A nanobody against a long-chain-fatty-acid–CoA ligase from Strongyloidea

The starting design was a nanobody (VHH) with no well-defined predicted position on its target, a long-chain-fatty-acid–CoA ligase from Strongyloidea. All structures and changes in binding described here were computed, and none was observed in an experiment.

The target sequence, which may be one domain of the enzyme: MSYREVEAKVSVVAAGLKDLATGDEPKVVIFAETRAHWLITALACFRANIPIVTVYATLGEDAIAHAIDETGSSILVTSSELLVKVVNLGKRCASLHTLVYFPKVDKAAPEPDLTQFQYVYIT

The starting nanobody sequence: EVQLVESGGGLVQPGGSLRLSCTASGMIFRINAMGWYRQAPGNQRELAATITSGGTITYADSVKGRFTISRDKNTVYLQMNSLKPEDTAVYYCHLESGHLRHGTLDYWGQGTQVTVSS

A model of the two together, with the target as the first chain:
């Protein structure tokens, strides 16, 4: 991925997150593996002046729910591979309404039903 | 912003086949439907085929049985078989997206030319 491609993606994601991040003190929880889209998301949050809360990708549903509930975050950013771990959080976490996810690196990863969320796919 | 890029158009003889593809890129809000519209010279843009996120497919009567639409997440395909001269048109990819705050958003590709001629 070229430097120009990274800059373009950061700009698109920053604009989209700023549009999604409404209210007085919006926060984004990121639960994803450390790879290019993780970094793009972090840079986008910085550019949009949105606080980021990170959750280590190997942690389970309880840790993610705790992070969301403690911060009151409404936006969770994750990878396609980790969707199965977070799909039920909409019922569990009252503040969580929006799921943003980025493409698989593992084509075999299952794709769960996301209809309970407002979901956004980052390419 | 969302961008739609079509490919697969070209010149083909009557009875031939083409496969169009279109990929949406950017931050893509919930996809409600994707599809293909076409516009022949001097005519209005008309629906050829649509597929909803729930898998409901609609075809124009003029292409039923000859065209097959399918979708894989942010990419939509149109398999066009048994092409006729009257299928000649610019084919436009369409994305209907749902945004919590902005409602229904419609995105269009630049179009790809399909020409069916001897």
């Amino acid at each position: 991925m070229s430097y120009r491609e990274v800059e373009a993606k950061v700009s698109v994601v920053a604009a989209g997150l700023k549009d999604l991040a409404t209210g007085d003190e919006p926060k984004v929880v990121i639960f994803a593996e450390t790879r290019a889209h993780w970094l793009i998301t972090a840079l986008a949050c910085f550019r949009a002046n949105i606080p980021i809360v990170t959750v280590y990708a190997t942690l389970g549903e309880d840790a993610i729910a705790h992070a969301i509930d403690e911060t009151g975050s409404s936006i969770l950013v994750t990878s396609s591979e980790l969707l199965v771990k977070v799909v039920n959080l909409g019922k569990r976490c009252a503040s969580l309404h929006t799921l943003v996810y980025f493409p698989k690196v593992d084509k075999a990863a299952p794709e769960p039903d996301l209809t309970q969320f407002q979901y956004v796919y980052i390419t | 912003e969302v961008q739609l890029v079509e490919s697969g158009g070209g010149l083909v003889q009557p009875g031939g086949s083409l496969r169009l593809s279109c990929t949406a890129s950017g931050m893509i809000f919930r996809i409600n439907a994707m599809g293909w519209y076409r516009q022949a010279p001097g005519n209005q843009r008309e629906l050829a085929a649509t597929i909803t996120s729930g898998g409901t497919i609609t075809y124009a009567d003029s292409v039923k049985g000859r065209f097959t639409i399918s979708r894989d997440k942010n990419t939509v395909y149109l398999q066009m078989n048994s092409l006729k001269p009257e299928d000649t048109a610019v084919y436009y990819c369409h994305l209907e997206s749902g945004h919590l705050r902005h409602g229904t958003l419609d995105y269009w590709g630049q179009g790809t030319q399909v020409t069916v001629s001897s």

Residues are numbered sequentially along each chain, without an antibody numbering scheme. Each variant was made from, and compared with, the current lead, meaning the best design up to that point.

The first variant carried Gly26→Thr in CDR1, adding a small, branched side chain where no contacts could yet be assigned. Predicted binding was essentially unchanged. The nanobody still lacked a settled position, and the starting design was kept.

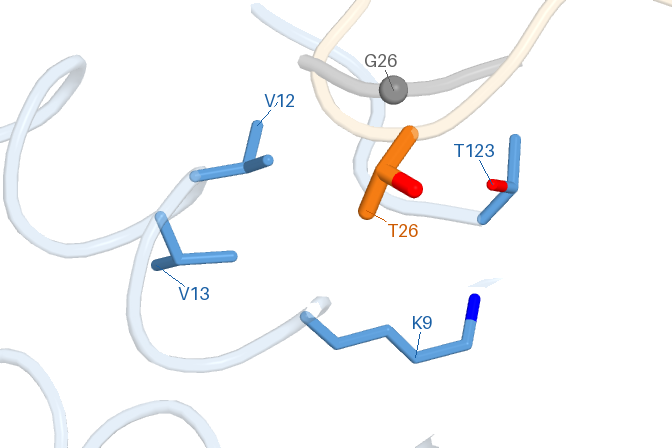
Binder mutation Gly26→Thr, with the old residue in gray, the new one in orange, and target Lys9, Val12, Val13 and Thr123 in blue. In every panel, a dashed line is a polar contact in that particular model; the description keeps to bonds found in a majority of the models.

Arg30→Ile replaced a long, positive CDR1 side chain, whose partners were likewise unknown, with a branched hydrophobic one. It was predicted to diminish binding and was dropped. Neither design could be placed reliably, so no contact explained the loss.

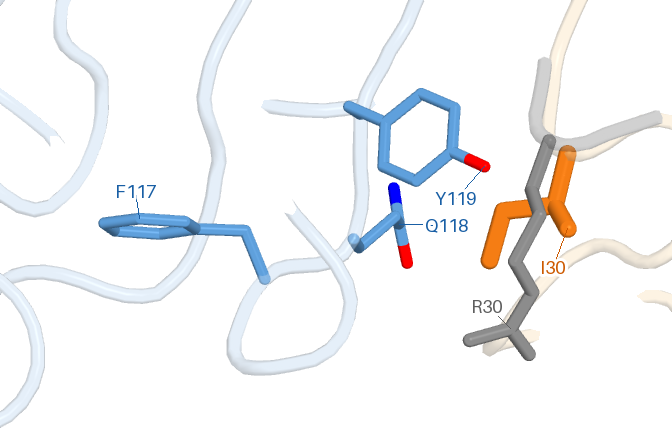
Binder mutation Arg30→Ile, with target Phe117, Gln118 and Tyr119.

Gly26→Leu/His102→Asn altered CDR1 and CDR3 together, again at residues without defined partners. The pair diminished predicted binding. The complex remained uncertain, and the effects of the two mutations could not be separated.

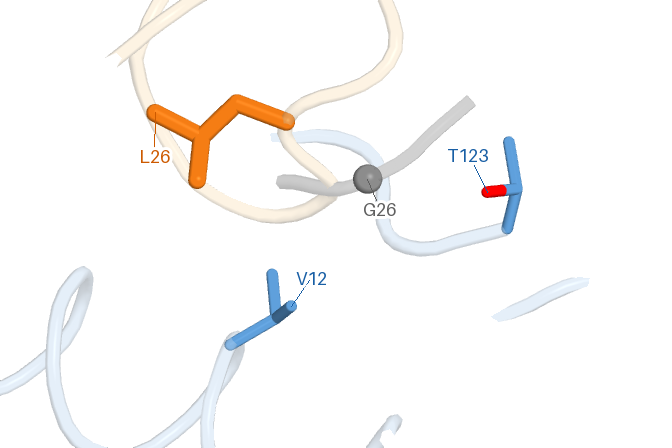
Binder mutation Gly26→Leu, with target Val12 and Thr123.

Leu100→Asp exchanged a hydrophobic CDR3 residue with no assignable contacts for a short acidic one. This was predicted to boost binding, and the variant became the current lead. The nanobody now had a defined position, in which Asp100 lay against target Gln118 and hydrogen-bonded to it through the binder's backbone. Because that bond did not use the carboxylate, the benefit may have come from better solvation or a more suitable loop shape.

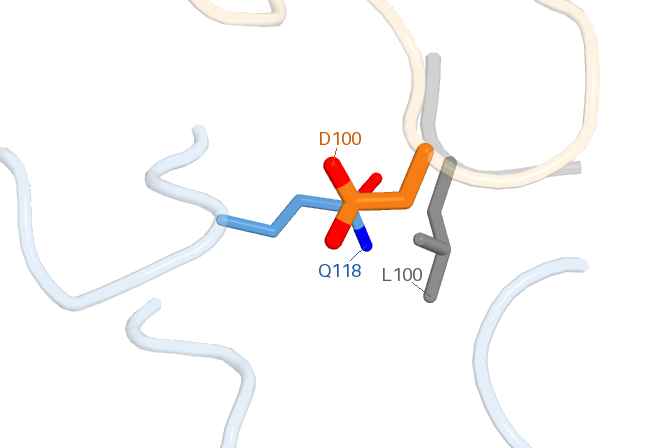
Binder mutation Leu100→Asp, with target Gln118.

Arg101→Lys changed a CDR3 residue that formed a salt bridge with target Asp19, hydrogen-bonded to its backbone and rested on target Thr22. Modelled binding stayed about level, and arginine was retained. The lysine gave up those contacts and only grazed target Gln118, while binder Asp100 gained a hydrogen bond to target His97. The new bond may have offset the losses, or the arginine's contacts may have been worth little.

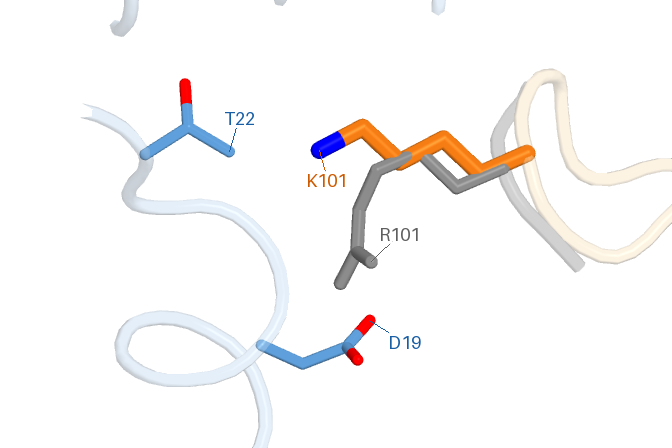
Binder mutation Arg101→Lys, with target Asp19 and Thr22.

Met27→Phe altered a CDR1 side chain lying between Val12, Val13 and Gly16 of a target helix and Val120 and Ile122 of a target strand. A boost in binding was predicted, and Phe27 was carried forward. The ring lost Val12 but kept the other partners and also reached target Leu17, Leu20 and Val100. Since Gly16 has no side chain, it leaves room on the helix face, and a broad, rigid ring probably filled this hydrophobic groove better than flexible methionine.

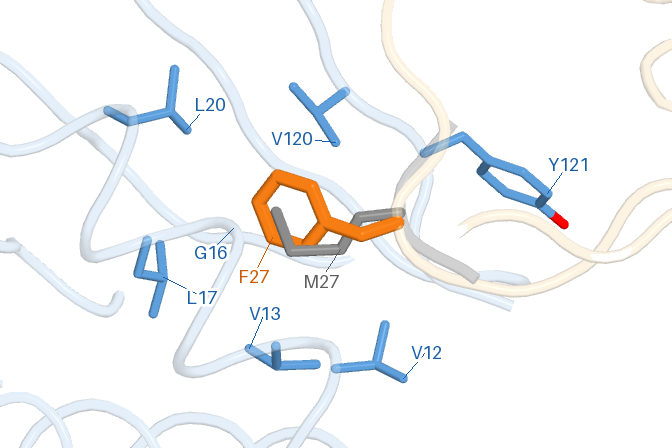
Binder mutation Met27→Phe, with target Val12, Val13, Gly16, Leu17, Leu20, Val120 and Tyr121.

Arg30→Lys/Asp106→Asn came next. Arg30 lay against target Tyr119 and shared a backbone-to-backbone hydrogen bond with it, whereas Asp106 in CDR3 had no persistent target contact. Together the mutations were predicted to boost binding, and both entered the current lead. Lys30 kept the arginine's contacts, Asn106 still had no regular partner, and binder Ile28 gained packing against target Tyr121. A subtle adjustment of the loops was plausible, but neither mutation could be credited alone.

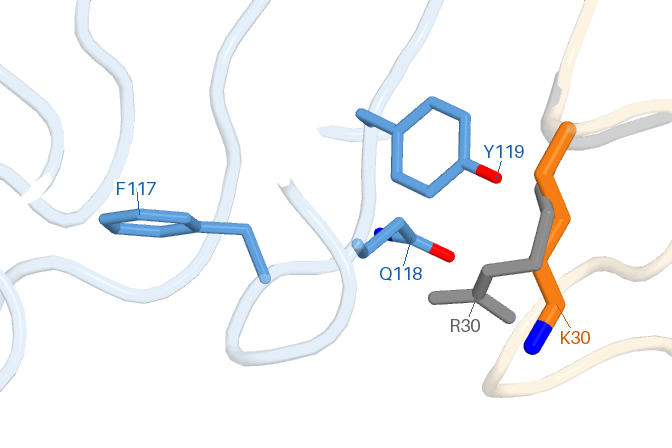
Binder mutation Arg30→Lys, with target Phe117, Gln118 and Tyr119.

Phe29→Tyr added a hydroxyl to a CDR1 ring that touched target Leu20, Gln118 and Val120. It made no appreciable difference to predicted binding and was not adopted. Tyr29 kept Leu20 and Val120, lost Gln118 and hydrogen-bonded to target Asp19, while binder framework residue Lys73 met target Tyr101. The new hydrogen bond may only have repaid the cost of taking its polar groups out of water.

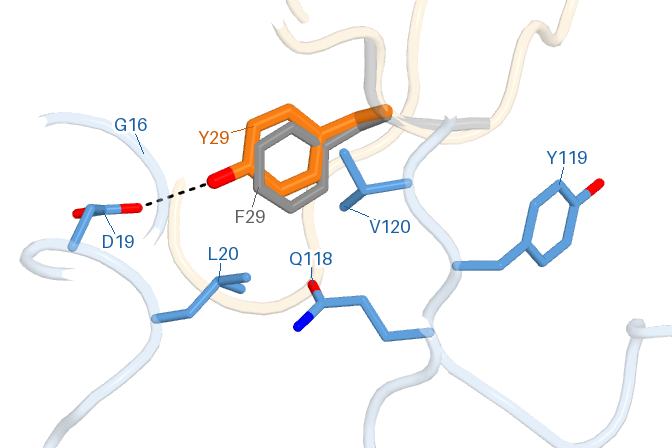
Binder mutation Phe29→Tyr, with target residues including Asp19, Leu20, Gln118 and Val120.

Phe27→Met removed the ring that contacted target Val13, Gly16, Leu17, Leu20, Val100, Val120 and Ile122. The reversion was predicted to diminish binding greatly. Methionine regained target Val12 but did not reach Leu17, Leu20 or Val100, which supported the idea that filling this part of the groove mattered.

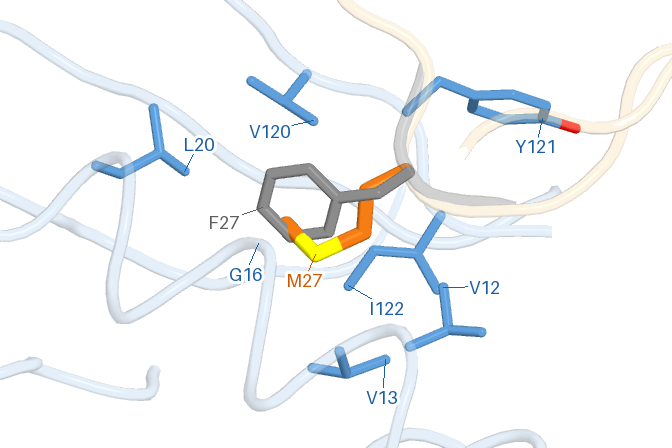
Binder mutation Phe27→Met, with target residues including Val12, Val13, Gly16, Leu20, Val120 and Ile122.

Phe29→Tyr/Asp100→Leu changed both the ring on target Leu20, Gln118 and Val120 and the aspartate beside Gln118. Predicted binding was diminished, and the current lead stood. Tyr29 made the same contacts as when introduced alone, and Leu100 preserved the aspartate's backbone hydrogen bond and packing. Since the tyrosine alone had been neutral, leucine was the likelier cause, although the contacts did not show why.

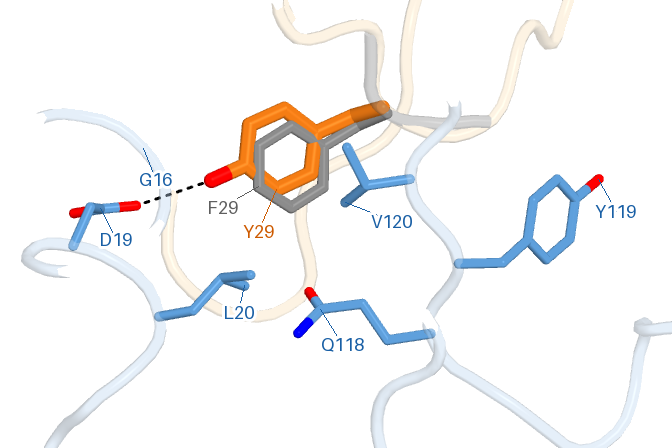
Binder mutation Phe29→Tyr, with target Gly16, Asp19, Leu20, Gln118, Tyr119 and Val120.

Ile28→Phe/His102→Asp involved both loops. Ile28 paired its backbone with that of target Tyr121 and packed against that residue, while His102 hydrogen-bonded to target Asp19. The combination was predicted to diminish binding sharply, and the nanobody could no longer be placed with confidence. A bulkier residue 28 might have disturbed the backbone pairing, and Asp102 might have repelled Asp19, but this variant could not distinguish the two.

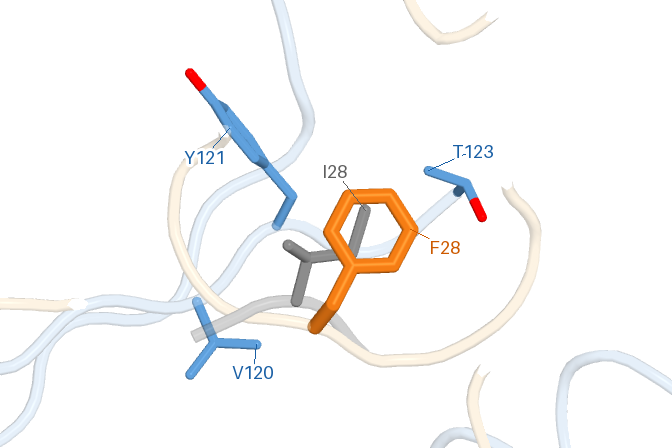
Binder mutation Ile28→Phe, with target Val120, Tyr121 and Thr123.

Phe27→Met/Lys30→Arg restored two starting residues, replacing the ring in the groove and the lysine on target Tyr119. Computed binding was greatly diminished. Arg30 made the same contacts as lysine, whereas Met27 again fell short of target Leu17, Leu20 and Val100. Methionine alone had already produced a large loss, so the result said little about position 30.

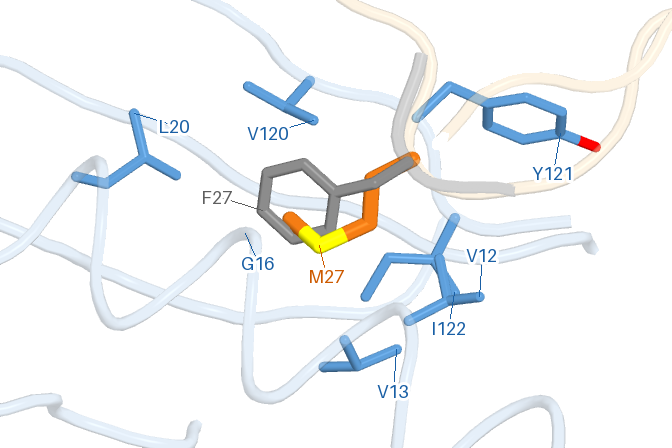
Binder mutation Phe27→Met, with target residues including Val13, Gly16, Leu20, Val120 and Ile122.

Ile28→Phe was then made alone, at the residue paired with target Tyr121. It was predicted to diminish binding severely and left the complex without a reliable arrangement. The phenylalanine was therefore sufficient for a large loss without Asp102. Isoleucine, branched close to the backbone, favors an extended strand, and it may have fitted beside Tyr121 in a way the larger ring could not.

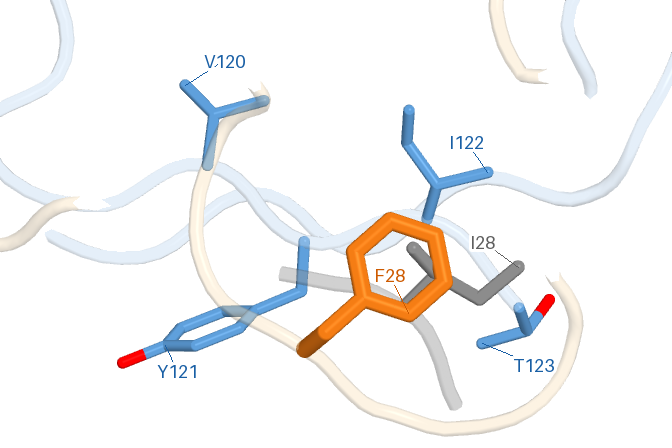
Binder mutation Ile28→Phe, with target Val120, Tyr121, Ile122 and Thr123.

Gly26→Ile put a bulky side chain on a residue whose backbone hydrogen-bonded to target Thr123, including to its main chain. Here the prediction was for much diminished binding, with no dependable placement of the nanobody. Glycine probably allowed a close approach or a backbone conformation that isoleucine could not adopt. Threonine had been tolerated earlier, but in a design that had no defined binding arrangement to lose.

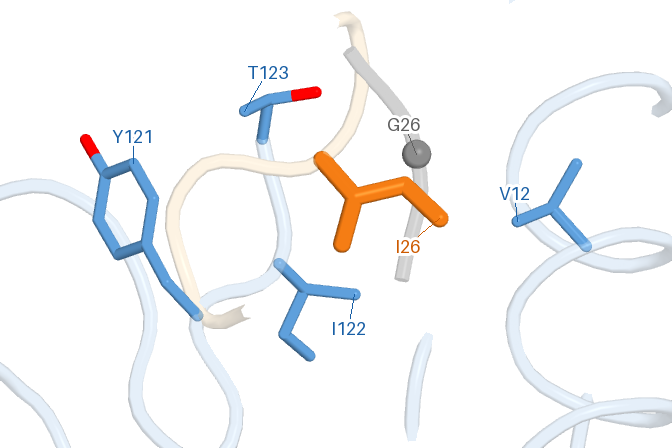
Binder mutation Gly26→Ile, overlaid on the earlier design's pose, with target Val12, Tyr121, Ile122 and Thr123.

Ile57→Thr/His102→Val changed a CDR2 residue with no lasting target contact and the histidine bonded to target Asp19. The pair was predicted to boost binding and became the current lead. Val102 packed against Asp19, and Thr57 remained without a steady partner. Binder Lys30 gained hydrogen bonds to the backbones of target Thr115 and Phe117, along with packing on Thr115. Meanwhile, binder His99 and Arg101 lost hydrogen bonds to Asp19, and binder Phe29 left target Gln118. The interface seemed to have shifted toward a better set of polar contacts, though the share due to each mutation was unresolved.

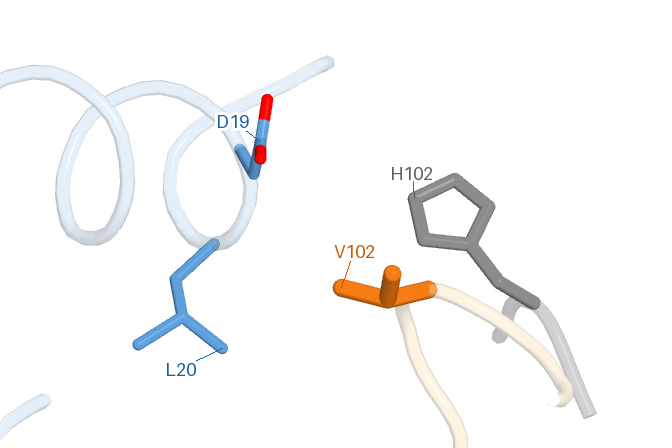
Binder mutation His102→Val, with target Asp19 and Leu20.

Ile28→Phe was repeated in this new background, where isoleucine still paired with and leaned on target Tyr121. Once more it strongly diminished predicted binding. This time the complex stayed defined: Phe28 kept both interactions with Tyr121 and also touched target Thr123, but binder Lys30 lost its contacts with target Thr115 and Phe117. Accommodating the ring may have displaced CDR1 at a cost further along the loop.

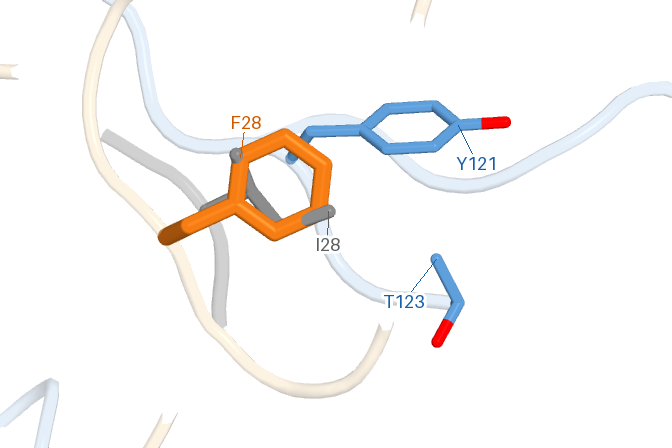
Binder mutation Ile28→Phe, with target Tyr121 and Thr123.

Gly26→Ala/Ile31→Leu altered two CDR1 residues whose backbones hydrogen-bonded to target Thr123 and Tyr119, respectively. Binding was predicted to be greatly diminished, and no trustworthy arrangement remained. The loss was consistent with a need for glycine at position 26, but the change in branching at position 31 could also have contributed.

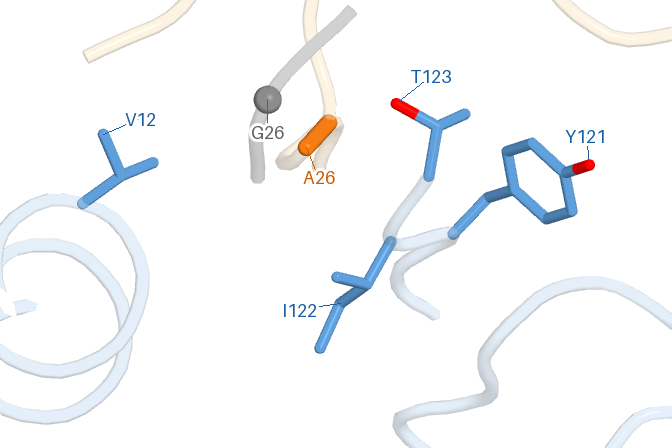
Binder mutation Gly26→Ala, with target Val12, Tyr121, Ile122 and Thr123.

The best design overall carried Met27→Phe/Arg30→Lys/Ile57→Thr/Leu100→Asp/His102→Val/Asp106→Asn. It had a confidently modelled interface and was predicted to bind far better than the starting nanobody.

Its sequence: EVQLVESGGGLVQPGGSLRLSCTASGFIFKINAMGWYRQAPGNQRELAATITSGGTTTYADSVKGRFTISRDKNTVYLQMNSLKPEDTAVYYCHLESGHDRVGTLNYWGQGTQVTVSS

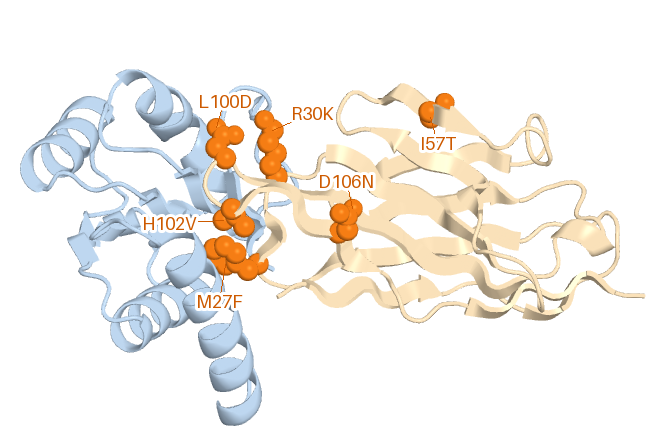
The whole final complex, with the target in pale blue, the binder in pale orange and the side chains that differ from the start as orange spheres.

For this target, the predictions favored a CDR1 that ran along the strand from Tyr119 to Ile122 and on to Thr123. Binder Gly26, Ile28 and Lys30 paired backbone to backbone with target Thr123, Tyr121 and Tyr119, and binder Ile31 added a backbone hydrogen bond to Tyr119. The intervening binder positions suited aromatic rings: Phe27 filled the groove between helix and strand, and Phe29 covered target Leu20 and Val120, where tyrosine offered no advantage. The framework also took part, with Lys73 forming a salt bridge to target Glu111 and joining Asn74 against target Tyr121.

In CDR3, the predictions favored aspartate at position 100, beside target Gln118. Binder His99 contacted target Leu20, Thr98 and Gln118, and binder Arg101 formed a salt bridge with target Asp24, although lysine had served about equally in an earlier lead. Val102, against target Asp19, was supported only as part of a pair, as were Lys30, Thr57 and Asn106. The changes to avoid were methionine at 27, phenylalanine at 28, a bulky side chain (and perhaps any side chain) at 26, and leucine at 100. Isoleucine at 30 was also disfavored in the starting design. Overall, the modelled target rewarded a large ring in its hydrophobic groove and tolerated little extra bulk at the strand-pairing positions on either side.